# Recognizing an ester cyclase from Haloglomus with a helical minibinder

A protein surface that mixes nonpolar groups with charges poses a double problem: a partner must cover the first without leaving the second poorly solvated. The site on this ester cyclase from Haloglomus is such a surface, spanning strands, a helix and loops that include an acidic, tryptophan-bearing tail. The partner here is a 94-residue minibinder. All structures and effects described come from calculation, and none has been measured in the laboratory.

Target sequence: MDASTATPTTVRERLTEAWNDHDREAMAERYAEELAVPNAEPDTRSRAEQLDAEMAFFESFPDATATIQDLFAAPDGDRVFVRWHVTATHDGNFAGIAPTGNSLSYEEWALYEVADGHITGIRATRDSLEMLEQLDALDWPPEEGEGSW

Starting binder: SKFIDFVYEHLSEEDARIFERLLAFFRDNPNLDANELIRAIAKQTKDPKARKLLRLFLRLIEAYYSFPDDDDDEEIVEIIVRRVLRDSDDIFRR

Predicted complex (target, then binder):
């Protein structure tokens, strides 16, 4: 099976399978050499940089598993939307937070661009407040009934 | 933008002013990453009701910066905004 027969939906499903195996080589097969990342600075990322970030995430969350909740192709036929739910245990340093042993459970919503059977772009969003709260990384003041906001 | 207009269609005037302040806070601190900004805001938020609004507004702000293009992404942006607002439905009912 080669990239010329893959659809955007199929490519994104195969990425999820590879991600759940924590398999760098299988994930590498889903990405183009350069990725557009429009919501980032710089707004491009090499395949190697993307894989390094994913592998670092698995070092921090060795049991990370994701389940697709929604998956559909955009009307233009070149993009695919995914909503997936990630569960994990916080077992390594992540974003400057020492391992807590806490459970992590969150959704990520993303739009992937696909060309010639390879991912060429990623836009993603997630609930960062929820993640930080789950990792005990928020320093809420004592409740007094009057907030700064 | 169509994203911001759509959000304001669903907020009271009071909540819209709070949302505008948060959006300005992110705009005025472009060198801090999102986790640093969120931790800083949480440190100042004592009111439990304000904490619930903070979660909704940060979710909307993160979506705004992820999907700013209104032309080819309008359907997807609308889906995202509706889902965020639906998941926080208890805030908007009162």
């Amino acid at each position: 099976m080669d990239a010329s027969t893959a659809t955007p939906t199929t490519v994104r499903e195969r990425l999820t399978e590879a991600w759940n195996d924590h398999d760098r080589e299988a994930m590498a097969e889903r990405y183009a050499e350069e990725l557009a990342v429009p919501n980032a600075e710089p707004d491009t990322r090499s395949r190697a940089e993307q894989l390094d970030a994913e592998m670092a995430f698995f070092e921090s969350f060795p049991d990370a598993t994701a389940t697709i909740q929604d998956l559909f192709a955009a009307p233009d036929g070149d993009r695919v939307f995914v909503r997936w739910h990630v569960t994990a245990t916080h077992d390594g340093n992540f974003a400057g937070i020492a391992p807590t042993g806490n459970s992590l459970s969150y959704e990520e919503w993303a739009l992937y661009e696909v060309a010639d059977g390879h991912i060429t772009g990623i836009r993603a969003t997630r609930d960062s407040l929820e993640m930080l709260e789950q990792l005990d990384a928020l320093d809420w003041p004592p409740e007094e009934g009057e907030g700064s906001w | 933008s169509k994203f911001i207009d759509f959000v304001y269609e669903h907020l009271s005037e009071e909540d819209a002013r709070i949302f505008e302040r948060l959006l300005a806070f992110f705009r005025d601190n472009p060198n801090l990453d999102a986790n640093e900004l969120i931790r800083a805001i949480a440190k100042q938020t004592k009111d439990p009701k304000a904490r619930k609004l903070l979660r909704l507004f940060l979710r909307l702000i993160e979506a705004y910066y992820s999907f700013p293009d209104d032309d080819d992404d309008e359907e997807i942006v609308e889906i995202i905004v509706r889902r965020v607002l639906r998941d926080s439905d208890d805030i908007f009912r009162r």

Every mutation is in the binder. Each step is made from, and compared with, the best design so far, which at first is the starting binder.

## Arginine 51 to lysine, arginine 55 to asparagine, aspartate 69 to glutamate

This step is predicted to be severely damaging. Beforehand, binder Arg51 lies against target Trp140, hydrogen-bonds to the Pro141 backbone and forms a salt bridge with Glu143. Binder Arg55 touches target Leu129 and pairs with Glu133, while binder Asp69 has no lasting contact. The variant cannot be placed reliably. Losing two guanidinium groups beside an acidic surface is a plausible cause.

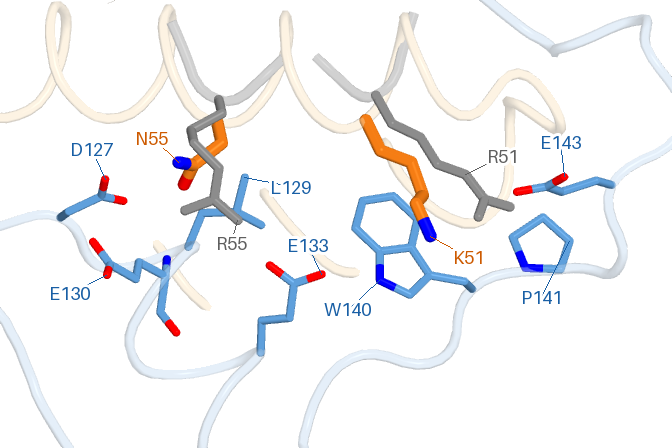
Arginine 51 to lysine and arginine 55 to asparagine, overlaid on the earlier pose near target Glu133, Trp140 and Glu143, with old side chains gray, new ones orange and target residues blue. These views use one predicted model apiece and draw its polar contacts as dashes; the text counts only contacts that most of the models share.

## Arginine 55 to tyrosine, glutamate 62 to isoleucine

The pair brings a predicted loss. Binder Glu62 hydrogen-bonds to both the side chain and backbone of target Ser128, which isoleucine cannot do, and tyrosine lacks the charge that Arg55 offers target Glu133. No dependable pose emerges, and either mutation could be responsible.

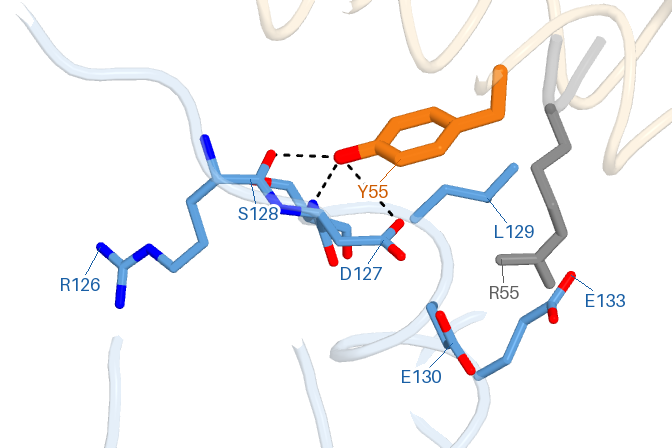
Arginine 55 to tyrosine, with target Asp127, Leu129 and Glu133.

## Aspartate 72 to alanine, aspartate 73 to asparagine, isoleucine 76 to alanine

Together these are predicted to be damaging. Binder position 72 keeps its backbone hydrogen bond to target Arg79. Asn73, however, trades salt bridges with target Arg79 and Arg123 for a hydrogen bond to Arg79, and Ala76 no longer reaches target Leu111. Weaker charge pairing and lost nonpolar contact may both contribute.

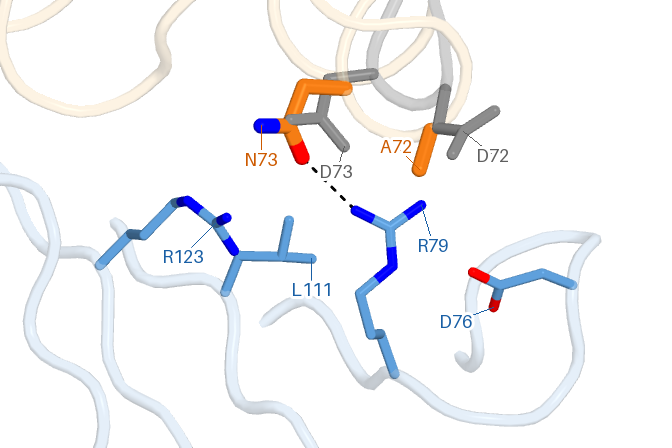
Aspartate 73 to asparagine and aspartate 72 to alanine, with target Arg79 and Arg123.

## Alanine 42 to methionine

On its own, this mutation gives a predicted loss. The methyl group of binder Ala42 rests on target Trp140, and with methionine the binding mode becomes uncertain. Both residues are nonpolar, so the likely difficulty is lack of room.

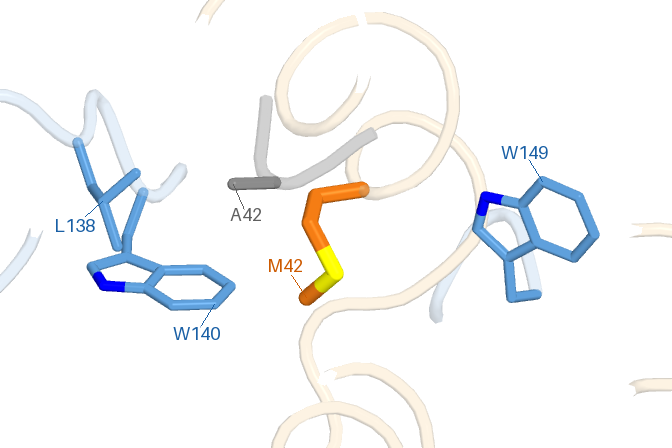
Alanine 42 to methionine, overlaid on the earlier pose near target Leu138 and Trp140.

## Alanine 42 to serine, glutamate 62 to asparagine, proline 68 to glycine

A large predicted loss follows, with no trustworthy pose. Serine puts a hydroxyl where a methyl met target Trp140, and asparagine shortens and neutralizes the partner of target Ser128. Binder Pro68 has no steady contact, though glycine could loosen its loop. These effects cannot be separated.

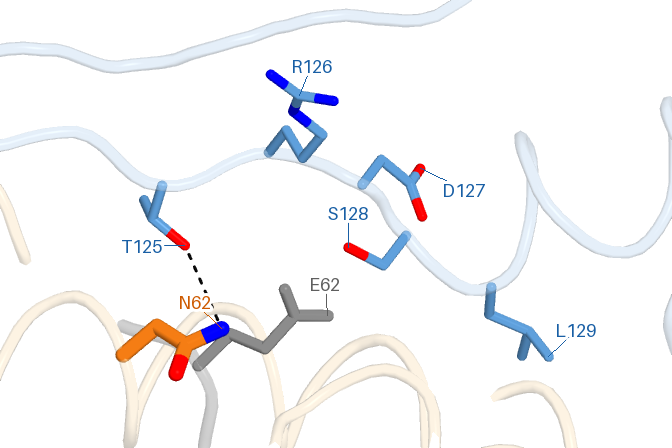
Glutamate 62 to asparagine, with target Arg126, Asp127 and Ser128.

## Alanine 42 to tryptophan, proline 48 to lysine

This combination is predicted to be strongly damaging. The original binder residues touch target Trp140 and Glu143, respectively, but the variant has no well-defined placement. Lysine might seem suited to a neighboring glutamate, yet any benefit may be outweighed by crowding at position 42 or by losing proline's rigidity.

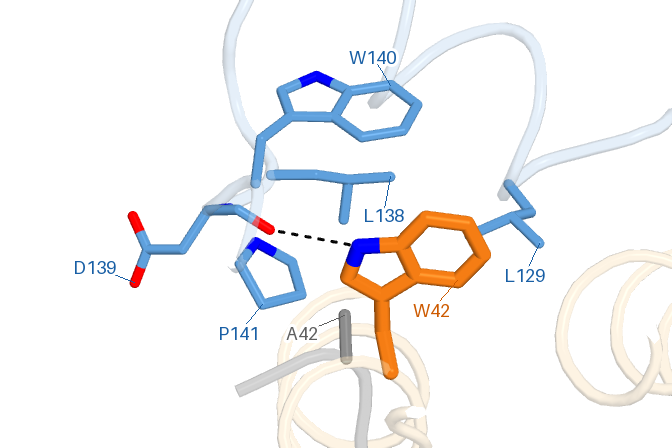
Alanine 42 to tryptophan, with target Leu138, Asp139 and Trp140.

## Aspartate 47 to glycine

The mutation is predicted to be advantageous and is carried forward. Binder Asp47 only grazes target Gly147, and the glycine only grazes Glu143. The new contacts lie elsewhere: binder Thr45 packs against and hydrogen-bonds to target Trp149, and binder Arg21 bonds to that residue's backbone. Removing a negative charge and making the binder loop more flexible may let the acidic tail settle against it.

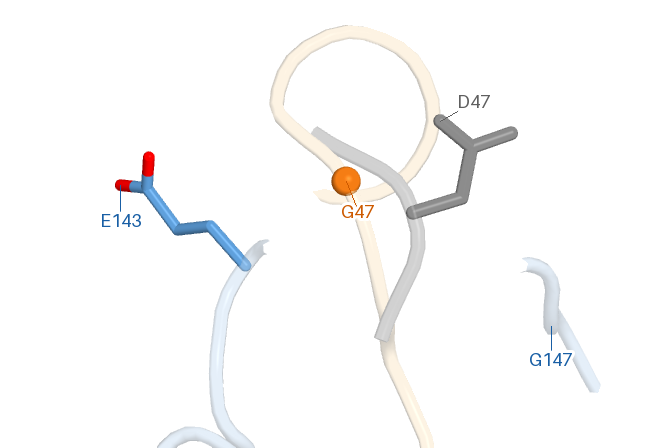
Aspartate 47 to glycine, with target Glu143 and Gly147.

## Alanine 42 to lysine, leucine 53 to methionine, leucine 54 to isoleucine

Here the predicted loss is large, and the complex is not modelled convincingly. Binder Leu54 had contacted target Leu129, Trp140 and Trp149, whereas Leu53 merely brushed Trp149. Isoleucine's branching could disturb this cluster, as could a long, charged lysine beside target Trp140.

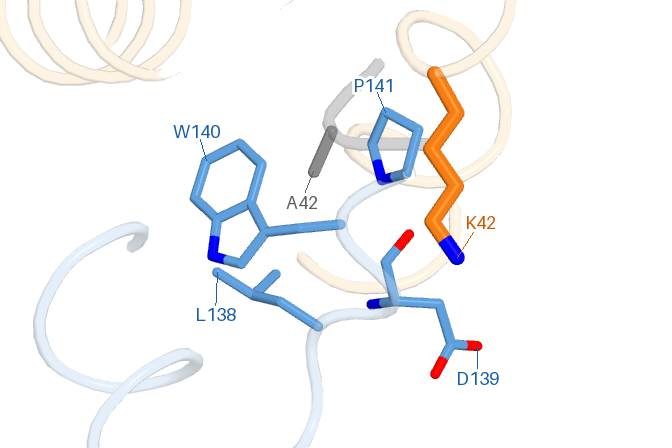
Alanine 42 to lysine, overlaid on the earlier pose near target Asp139 and Trp140.

## Arginine 51 to tryptophan

This single mutation is predicted to be severely damaging, and it leaves no reliable pose. An indole might stack on target Trp140, but it cannot form the salt bridge with Glu143 or easily mimic the bond to the Pro141 backbone. Arginine's combination of reach, flatness and charge appears to matter.

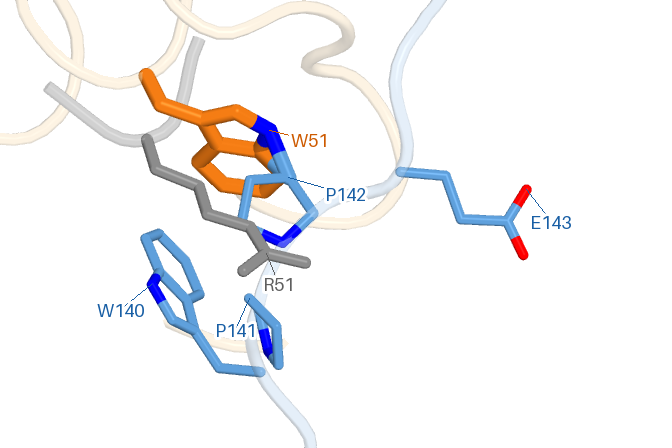
Arginine 51 to tryptophan, with target Trp140, Pro141 and Glu143.

## Asparagine 35 to glutamine, leucine 53 to phenylalanine, arginine 59 to glutamate

The result is a large predicted loss. Binder Asn35 had touched target Leu132, Leu53 had skimmed Trp149, and Arg59 had formed a salt bridge with Asp127. Charge reversal at position 59 is the natural suspect, but with three mutations and an uncertain pose, that remains an inference.

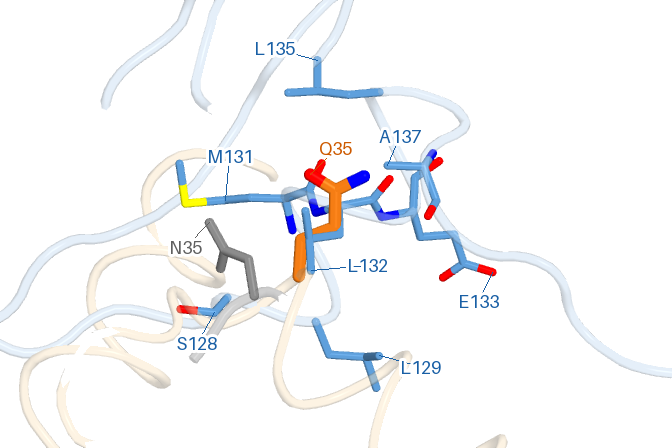
Asparagine 35 to glutamine, overlaid on the earlier pose near target Ser128 and Leu132.

## Isoleucine 38 to phenylalanine, alanine 42 to valine

These two are predicted to be strongly damaging. Locally, contacts increase: binder Phe38 adds target Ser128 to Leu129 and Leu132, and Val42 adds Leu138 to Trp140. Binder Arg21 and Thr45, however, lose their hold on target Trp149. The added bulk may displace the tail, so more local contact need not improve the whole interface.

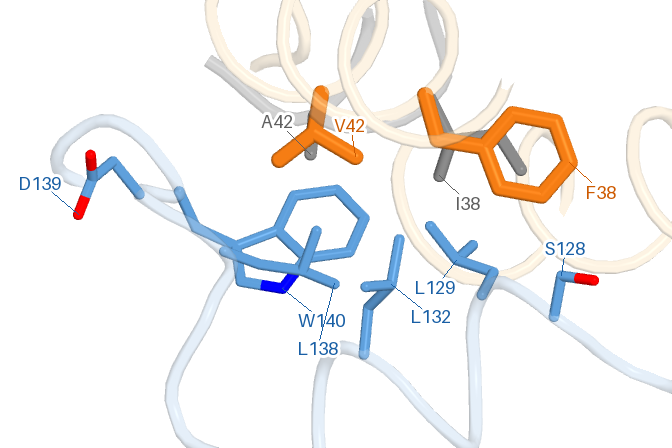
Isoleucine 38 to phenylalanine and alanine 42 to valine, with target Leu129, Leu132, Leu138 and Trp140.

## Isoleucine 18 to valine, alanine 50 to glycine

Trimming both side chains yields a predicted loss. Binder Val18 still meets target Trp149, but Gly50 gives up alanine's faint contact with it. Binder Arg51 also loses its bond to the target Pro141 backbone, while a few contacts appear at distant strands. Glycine may destabilize the helix that carries Arg51.

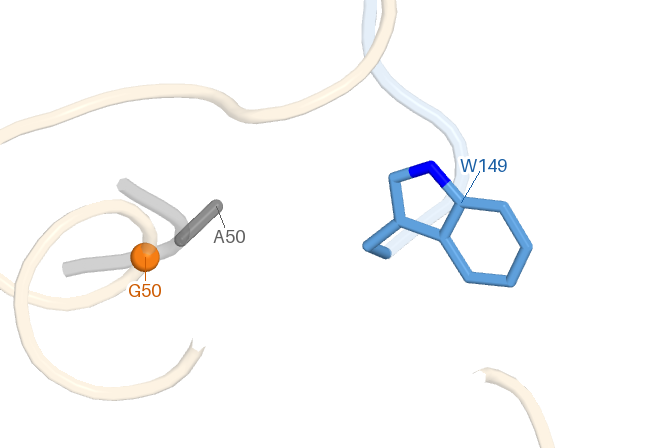
Alanine 50 to glycine, with target Trp149.

## Leucine 53 to serine, phenylalanine 67 to arginine, glutamate 75 to alanine

This set produces a large predicted loss and no credible placement. Binder Phe67 had covered target Arg123, Ala124 and Thr125, while Leu53 and Glu75 made only glancing contacts. Arginine at 67 may repel target Arg123, and serine at 53 could weaken the binder's own packing.

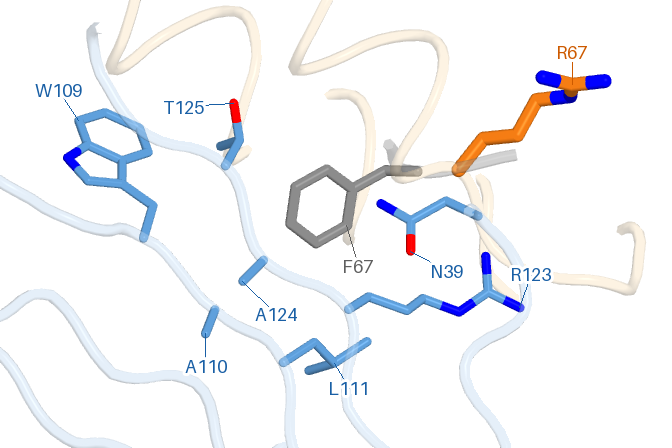
Phenylalanine 67 to arginine, with target Arg123, Ala124 and Thr125.

## Alanine 42 to leucine, lysine 43 to tyrosine, arginine 51 to valine

Severe damage is predicted, with the binding mode left unresolved. Binder Ala42 and Arg51 had both met target Trp140, and Lys43 had rested on Asp139. The step enlarges position 42 and removes two positive charges beside the acidic tail, consistent with the earlier losses at 42 and 51.

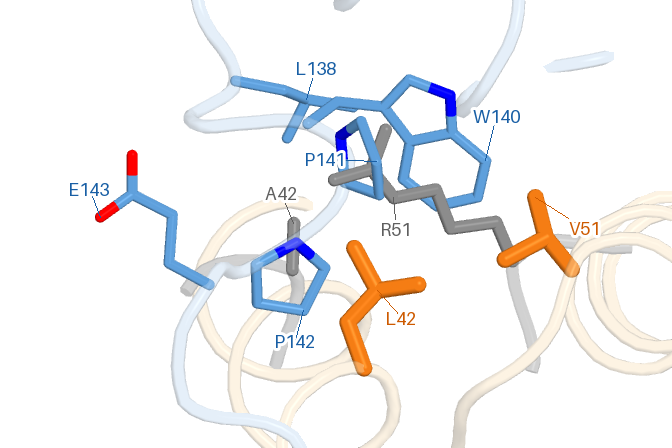
Arginine 51 to valine and alanine 42 to leucine, with target Leu138, Trp140 and Glu143.

## Glutamine 44 to lysine, arginine 83 to methionine

The step brings a predicted gain, and both mutations are kept. Binder Arg83 had paired with target Asp70 but sat close to the target's own Arg83. Methionine gives up both the salt bridge and the repulsion, keeps contact with target Trp109 and adds Phe81. Binder Arg59 now also reaches Trp109. Lys44, like the glutamine, only skims the tail, though its charge may help. Neither mutation is tested alone.

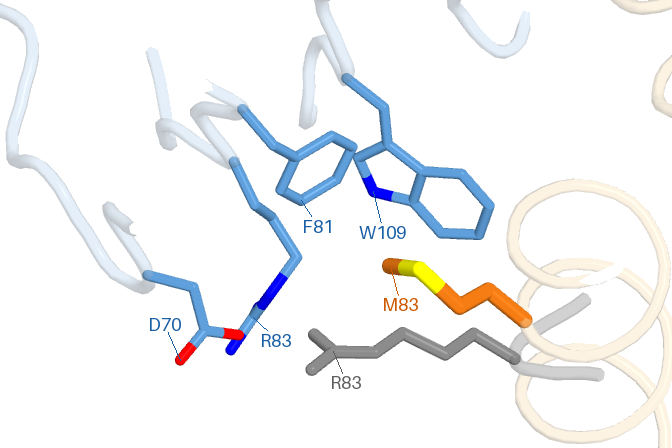
Arginine 83 to methionine, with target Asp70, Phe81, Arg83 and Trp109.

## Glutamate 62 to tryptophan

This exchange is predicted to be damaging. Binder Glu62 had hydrogen-bonded to target Ser128 and, in the best design so far, paired with Arg126. Tryptophan instead lies on target Ala124 and Thr125, bonding to the Ala124 backbone. Binder Ser66 and Phe67 gain contacts, but Arg51 loses its salt bridge, and Arg55 and Arg59 stop packing against target Asp127. The carboxylate probably helps hold this helix in register.

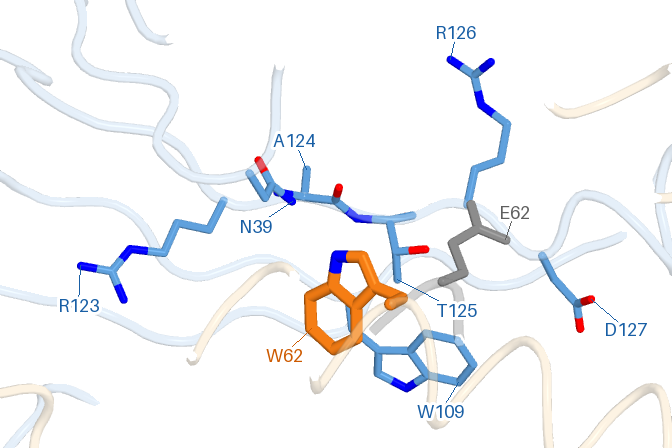
Glutamate 62 to tryptophan, with target Ala124, Thr125 and Arg126.

## Asparagine 35 to phenylalanine

The mutation is predicted to be tolerated, with essentially no change, and is not adopted at this step. Binder Asn35 touches target Leu132, while phenylalanine also reaches Phe94, Ala95 and Ser128. The contacts do not explain why this wider coverage brings no benefit.

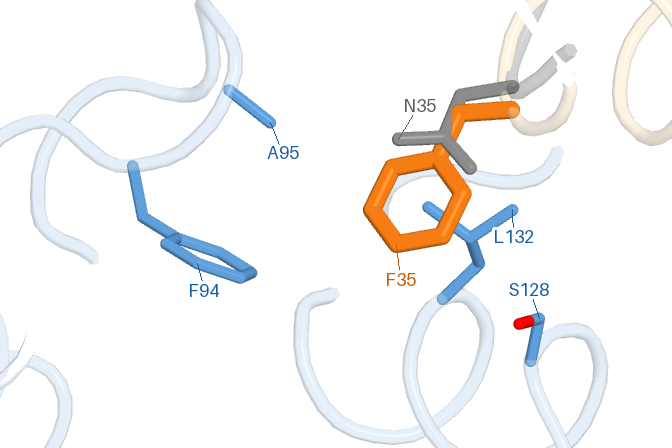
Asparagine 35 to phenylalanine, with target Phe94, Ala95, Ser128 and Leu132.

## Asparagine 35 to phenylalanine, isoleucine 79 to phenylalanine, arginine 86 to alanine

A predicted gain results, and all three mutations are retained. Binder Phe35 makes the same contacts as it does alone. Ile79 had no consistent partner, whereas Phe79 meets target Phe72 and Phe81, and binder Ile80 loses its contact with Phe81. Position 86 has no steady contact in either form. The new aromatic cluster is a plausible source of the gain, but Phe79 is not separated from Ala86.

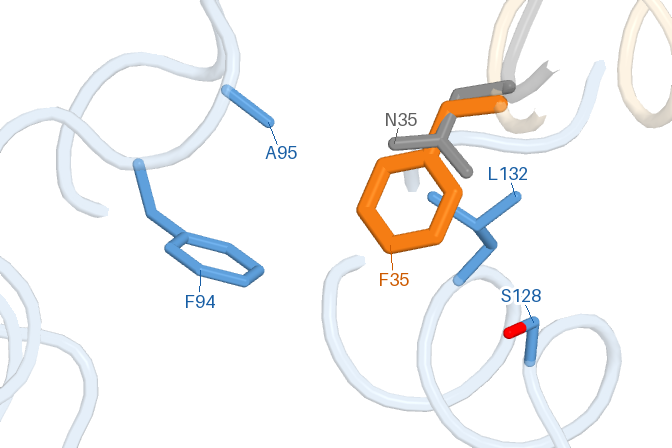
Asparagine 35 to phenylalanine in the triple mutant, with target Phe94, Ala95, Ser128 and Leu132.

## The resulting design

The best design overall carries Phe35, Lys44, Gly47, Phe79, Met83 and Ala86. It shows a large predicted gain over the start, and its interface is modelled with confidence.

Final binder: SKFIDFVYEHLSEEDARIFERLLAFFRDNPNLDAFELIRAIAKKTKGPKARKLLRLFLRLIEAYYSFPDDDDDEEIVEFIVRMVLADSDDIFRR

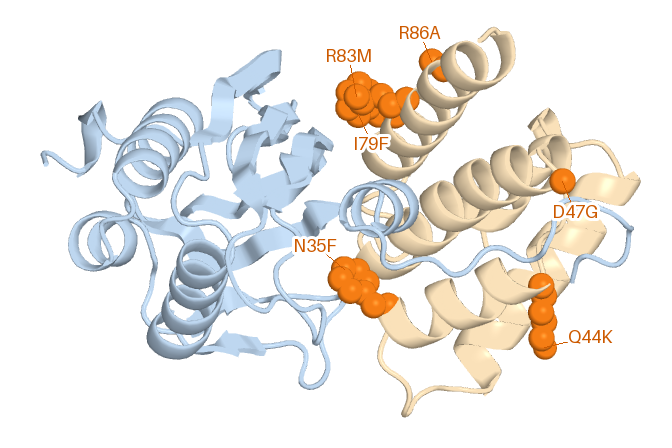
The final complex, with the target pale blue, the binder pale orange and side chains that differ from the start as orange spheres.

## What this target wants from a binder

At the target's tail, the predictions favor a close fit around Trp140 and Trp149. Binder position 42 does best as alanine, with arginine at 51, leucine at 54 and glycine in place of aspartate at 47. The evidence on Arg51 is direct, although the final model retains only its packing against Trp140.

In the middle of the site, they favor keeping binder Ile38 against target Leu129 and Leu132, Glu62 against Arg126 and Ser128, and arginines at 55 and 59 near Asp127. Position 35 accepts either asparagine or phenylalanine.

On the target's strands, they favor nonpolar binder side chains: Phe67 over Arg123 to Thr125, Ile76 on Leu111, and Phe79 and Met83 on the aromatic patch of Phe72, Phe81 and Trp109. Binder Asp73 supplies a countercharge for target Arg79. Much of this evidence comes from combined mutations.

The predictions disfavor added bulk at binder position 42, replacement of the charged groups at 51 and 62, and, more tentatively, positive charges facing the target's arginines.